The binder covers a largely nonpolar surface of an OmpR/PhoB-type domain-containing protein from Ktedonobacterales, where loops run alongside short strands. Two binder helices lie across this patch, which offers aliphatic side chains, tyrosine rings and exposed backbone groups.

Target: MIVSYEDVAQSRPQKHSVSVIGIRWNAKRRTIVIGDRTVTLTPTEYHLLCSLQYGVPITYTDLVRTVYNCALDEKVRIMLDKHIDRIRGKIRGSGIYVYCVLTYGYLLFDELLPEEEG

Starting binder: DSLNYHKAIARTLTAFAKEGKMGKEEVKRILRYMARYFKYYAPEEDAKIFKEEVEKLIEELNQ

Predicted complex (target, then binder):
């Protein structure tokens, strides 16, 4: 069984005090700060974005299981896509966005992430 | 284990590209992004191991 990304995220804190994707997270208020912008998210939106915070593509199935606690089907996929669209609207223009990896799932992409020389 | 999870995803994406299910250039870009991102929150040792894995997988896709 593949260890879920959320199990890994819960088990080990980052060695840096600042978000490396350019997001500062406030779980209590369900807000994020990107640069000088503060964005308020619903509980579901916050959980979805948190599931993506580690910069790996997460499958539709895993997102649905983790956030909605159910199996993927057509109705649930539509609900996922609608929630992602709401997140996209709230973070538009910030330099981060939710990228659709076609037929696989979603990836949180950070344009502000410094490029390596390689 | 975060390192093993990242490796598993990287290998899956690479396999999809080799099977023609995903574009090779798209997968290479995702792999490079994953390596850059992981560096900023993972232990230095793990980040190096994952970067080397990504470089190997990209080389496989270049063939």
């Amino acid at each position: 069984m593949i260890v879920s990304y959320e199990d890994v995220a819960q088990s080990r804190p980052q060695k840096h005090s600042v978000s490396v994707i350019g997001i500062r997270w406030n779980a209590k208020r369900r807000t994020i700060v990107i640069g000088d912008r503060t964005v308020t998210l619903t509980p579901t939106e916050y959980h979805l974005l948190c599931s993506l915070q580690y910069g790996v593509p997460i499958t539709y199935t895993d997102l649905v299981r983790t956030v909605y606690n159910c199996a993927l089907d057509e109705k649930v996929r539509i609900m996922l896509d609608k929630h992602i669209d709401r997140i996209r609207g709230k973070i538009r223009g910030s330099g981060i966005y939710v990228y659709c990896v076609l037929t696989y799932g979603y990836l949180l992409f950070d344009e502000l992430l410094p490029e390596e020389e390689g | 284990d975060s390192l093993n999870y990242h490796k598993a995803i990287a290998r899956t994406l690479t396999a999809f590209a080799k099977e023609g299910k995903m574009g090779k250039e798209e997968v290479k870009r995702i792999l490079r992004y994953m390596a850059r991102y992981f560096k900023y929150y993972a232990p230095e040792e793990d980040a190096k191991i994952f970067k080397e894995e990504v470089e190997k997988l990209i080389e496989e896709l270049n063939q």

All structures and binding effects described here are predicted by computation, not measured in a laboratory. Each mutant is made from and compared with the working design, the best binder so far. Mutations are always in the binder.

## Mutant 1: positions 33 and 40

Histidine in place of Tyr33, with alanine in place of Tyr40, is expected to hurt binding. Both lie in helix 2. Tyr33 rests against the target's Gly55, Leu107, Phe109 and Leu113 and hydrogen-bonds to the backbone of Leu108 and Asp110; histidine retains only Phe109 and the Asp110 bond. Alanine keeps the target's Val20 but loses Leu113 and Pro114. Either loss could be responsible, and neither mutation is kept.

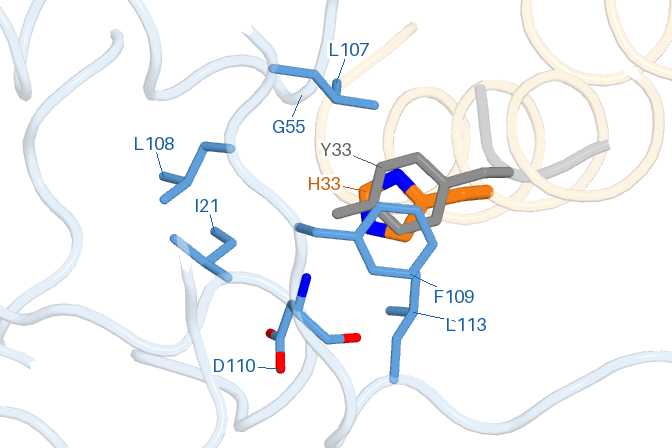
Histidine in place of Tyr33 near the target's Phe109 and Asp110, with the old side chain gray, the new one orange and target residues blue. Only one of the repeated predictions is pictured each time, with dashes for its possible hydrogen bonds; the discussion ignores those that don't recur across predictions.

## Mutant 2: position 33

Leucine in place of Tyr33 is expected to hurt greatly, and no reliable bound arrangement emerges. Leucine has neither a ring nor a side chain that can hydrogen-bond, which suggests that hydrophobicity alone is insufficient here.

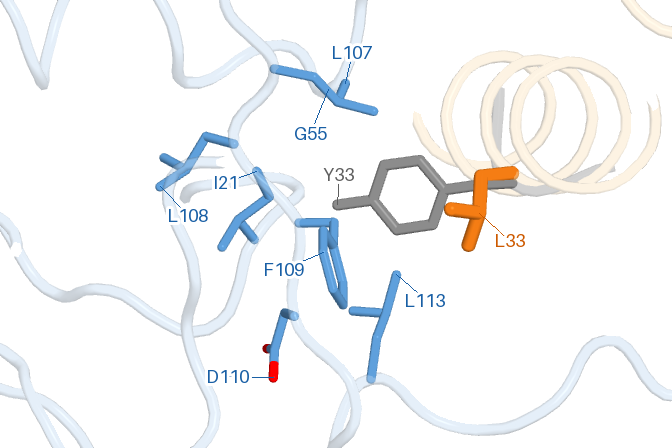
Leucine in place of Tyr33, with the target's Leu107, Leu108, Phe109 and Asp110.

## Mutant 3: position 6

In helix 1, tryptophan in place of His6 is expected to hurt. Both residues touch the target's Val56. The binder's Arg36 gains a salt bridge to the target's Glu115, but Tyr41 loses its hydrogen bond to the target's Tyr54 backbone, and Met34 and Tyr37 lose some packing. The larger ring may unsettle the neighboring helix.

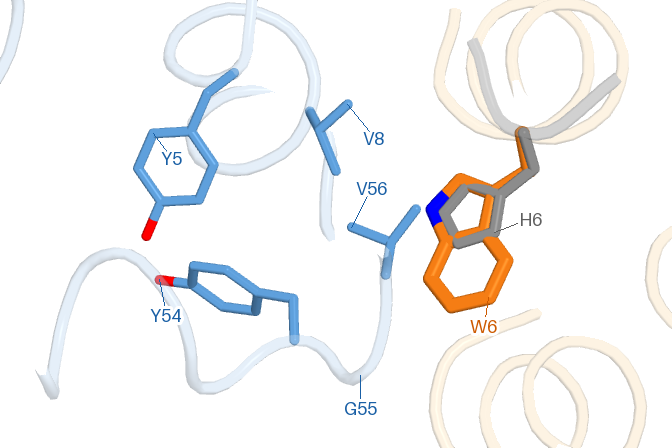
Tryptophan in place of His6, with the target's Tyr54, Gly55 and Val56.

## Mutant 4: position 37

A large loss of binding is expected from glutamine in place of Tyr37. This helix 2 tyrosine lies against the target's Gln53, Tyr54, Gly55 and Leu113 and hydrogen-bonds to the Gln53 backbone. The mutant cannot be placed with confidence, perhaps because glutamine offers hydrogen bonding without a broad, flat face.

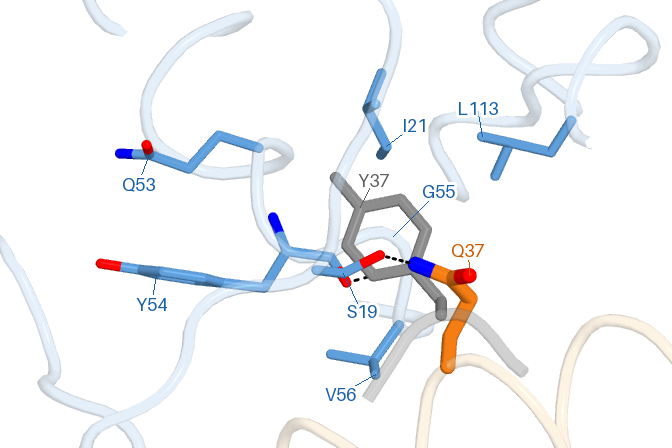
Glutamine in place of Tyr37, with the target's Gln53, Tyr54, Gly55 and Leu113.

## Mutant 5: position 40

Leucine in place of Tyr40 is expected to help. It keeps the target's Val20 and Leu113 while giving up Pro114, and the binder's Tyr5 now meets the target's Val56. An aliphatic side chain seems well matched to these aliphatic partners. This mutant becomes the working design.

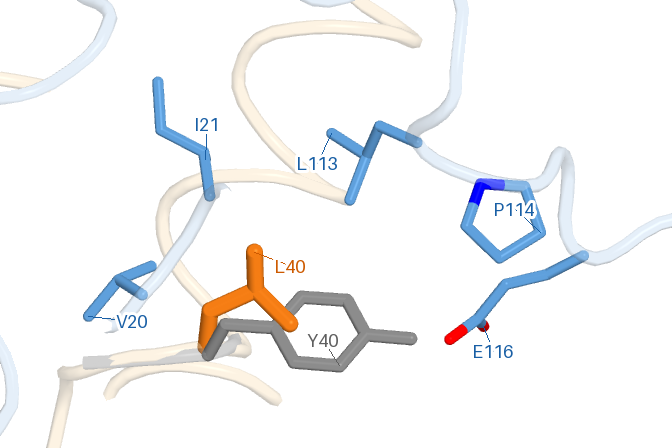
Leucine in place of Tyr40, with the target's Val20, Leu113 and Pro114.

## Mutant 6: position 33

Phenylalanine in place of Tyr33 is expected to hurt severely. The ring still meets the target's Leu107 and Phe109, but the hydrogen bonds to the Leu108 and Asp110 backbone vanish, and positions 33, 37 and 40 all lose the target's Leu113. Since only a hydroxyl is removed, that group probably holds this part of helix 2 in register.

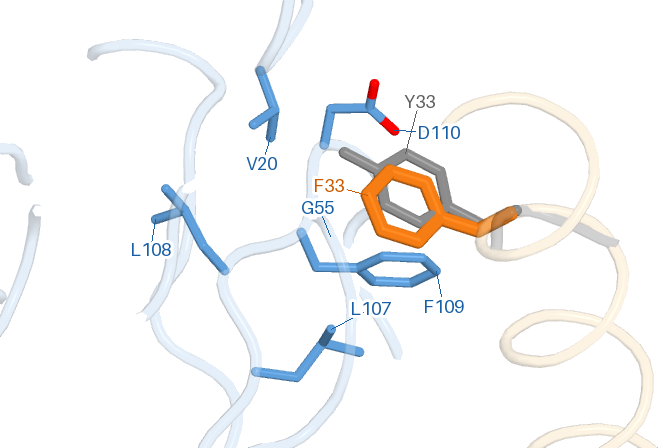
Phenylalanine in place of Tyr33, with the target's Leu107, Leu108, Phe109 and Asp110.

## Mutant 7: positions 22 and 26

Together, asparagine in place of Met22 and valine in place of Glu26 are expected to hurt badly. In the binder's loop, Met22 only grazes the target, whereas asparagine hydrogen-bonds to the target's Leu102 backbone. In helix 2, valine cannot reproduce the hydrogen bond from Glu26 to the target's Tyr99. The exchange may be a poor one, but the mutations' effects cannot be separated.

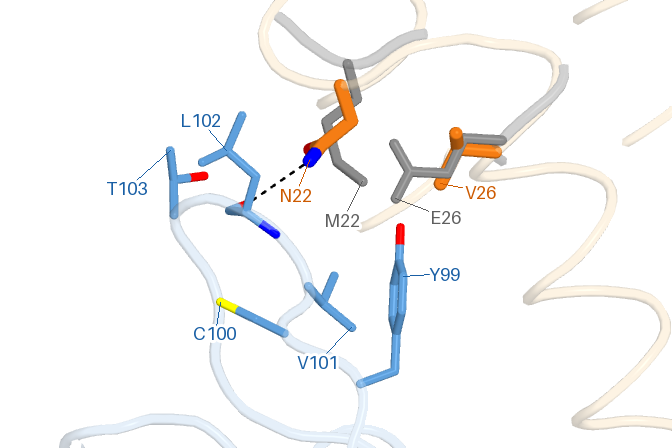
Asparagine in place of Met22 and valine in place of Glu26, with the target's Tyr99 and Leu102.

## Mutant 8: positions 12 and 29

Tyrosine in place of Thr12, with glutamine in place of Arg29, is expected to hurt considerably. In helix 1, tyrosine settles against the target's Tyr104, which threonine merely brushes. Position 29, in helix 2, has no lasting target contact either way. The contacts do not explain the loss.

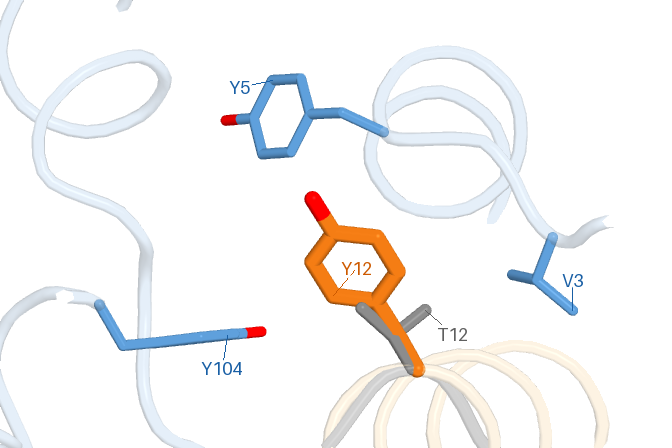
Tyrosine in place of Thr12, with the target's Tyr104.

## Mutant 9: position 5

Arginine in place of the binder's Tyr5 is expected to make little difference. This helix 1 position gives up the target's Val56 and just skims Ile58, while the binder's Met22 and Ile30 gain the target's Val101 and Leu107, respectively. These changes may offset each other. The working design keeps tyrosine.

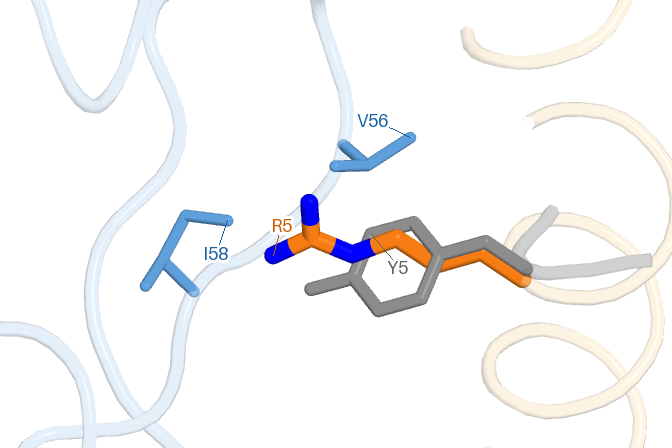
Arginine in place of the binder's Tyr5, with the target's Val56 and Ile58.

## Mutant 10: position 26

With arginine in place of Glu26, the expected effect is to hurt binding. Arginine also hydrogen-bonds to the target's Tyr99, so that bond alone does not account for the preference. Glutamate's negative charge may matter, although the contacts do not show how.

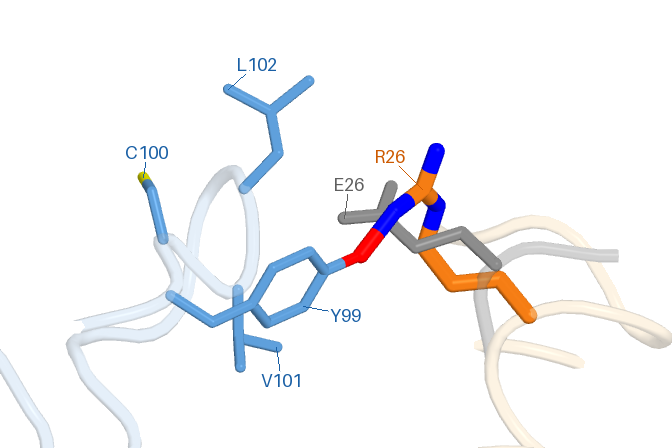
Arginine in place of Glu26, with the target's Tyr99.

## Mutant 11: positions 9 and 16

Proline in place of Ile9 and leucine in place of Phe16, both in helix 1, are expected to help. Proline keeps the target's Val56 but loses Pro57, and leucine takes over phenylalanine's contact with the target's Tyr104. The binder's Tyr5 gains the target's Tyr54. Smaller side chains may let the helix settle better, although proline usually strains a helix and neither mutation is tested alone. Both enter the working design.

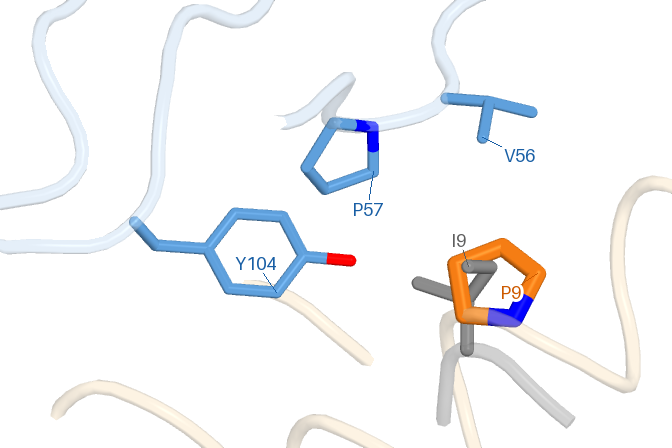
Proline in place of Ile9, with the target's Val56 and Pro57.

## Mutant 12: positions 6 and 33

Combining tryptophan in place of His6 with phenylalanine in place of Tyr33 is expected to hurt heavily. No dependable complex is predicted. In the working design, His6 hydrogen-bonds to the target's Tyr54 backbone, and Tyr33 to that of Leu108 and Asp110. Each mutation is unfavorable alone in an earlier design, so both may contribute.

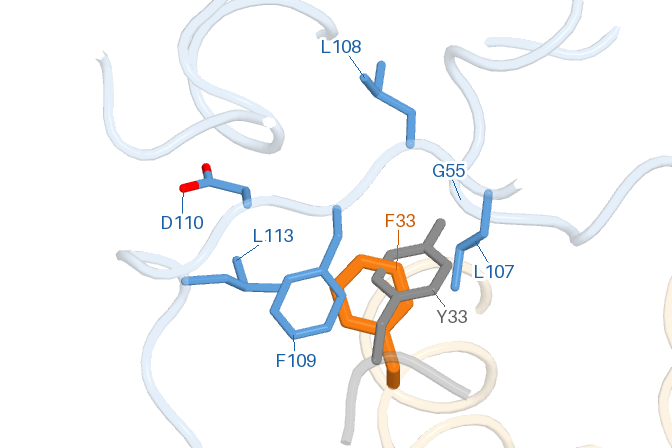
Phenylalanine in place of Tyr33, with the target's Leu108, Phe109 and Asp110.

## Mutant 13: position 33

Glutamate in place of Tyr33 is expected to hurt a great deal. The binder adopts a different position, with glutamate only glancing against the target's Leu102. A carboxylate is probably ill suited to the nonpolar surroundings of the tyrosine, and it cannot donate a hydrogen bond to a backbone carbonyl.

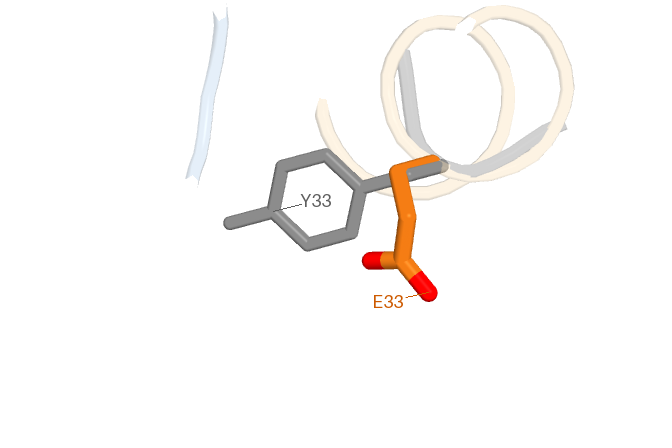
Glutamate in place of the binder's Tyr33.

## Mutant 14: position 2

Near the start of helix 1, methionine in place of Ser2 is expected to help. Serine makes no persistent target contact, whereas methionine reaches the target's Tyr54. Its long, flexible, nonpolar side chain plausibly extends the interface without displacing anything. The working design takes up this mutation.

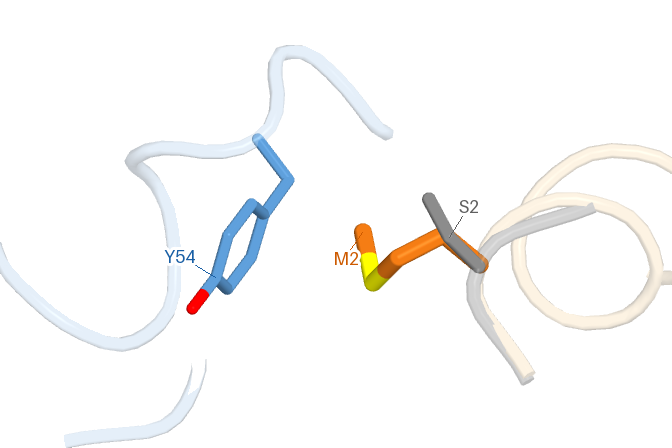
Methionine in place of Ser2, with the target's Tyr54.

## Mutant 15: position 6

Aspartate in place of His6 is expected to hurt sharply. It scarcely reaches the target's Val56, on which histidine rests, and the binder's Met2 loses the target's Tyr54. A short, charged side chain appears to be a poor partner for valine.

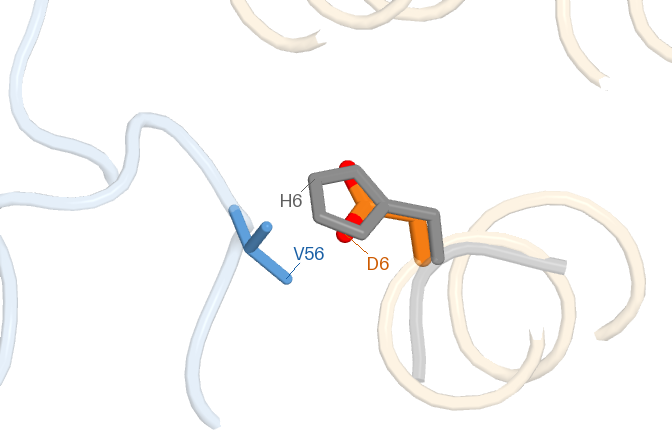
Aspartate in place of His6, with the target's Val56.

## Mutant 16: position 6

Tryptophan in place of His6, now alongside Met2, is expected to hurt strongly. It keeps the target's Val56 and adds Tyr54, but the binder's Met2 loses that same tyrosine, and Leu16 loses the target's Tyr104. The bulky ring may compete with methionine and shift helix 1, so the mutation is not kept.

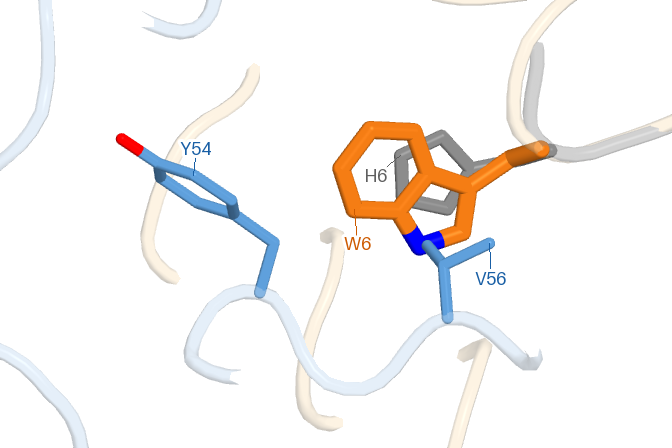
Tryptophan in place of His6, with the target's Tyr54 and Val56.

## What the predictions favor

The best design is mutant 14, which carries Met2, Pro9, Leu16 and Leu40. It has a confidently modelled interface and is expected to bind far better than the starting binder.

Final binder: DMLNYHKAPARTLTALAKEGKMGKEEVKRILRYMARYFKLYAPEEDAKIFKEEVEKLIEELNQ

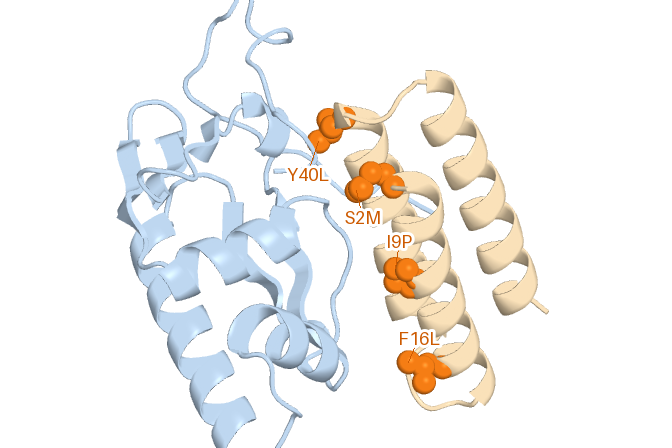
The final complex, with the target pale blue, the binder pale orange and side chains that differ from the start as orange spheres.

The predictions favor a binder anchored by Tyr33 and Tyr37 of helix 2, which combine aromatic packing with hydrogen bonds to the target's backbone. The binder's Tyr41, never mutated here, binds the target's Tyr54 in a similar way in the models. Leucine suits position 40, beside the target's Leu113, and glutamate is preferred to arginine at position 26.

Along helix 1, the predictions favor nonpolar reach at position 2, toward the target's Tyr54, and histidine's moderate size at position 6, against the target's Val56. Pro9 and Leu16 are supported only as a pair, while position 5 tolerates arginine. They argue against removing the hydroxyl or ring at position 33, putting glutamine at 37, or placing tryptophan or aspartate at 6. An added contact is a poor guide on its own, especially when existing contacts are lost in making it.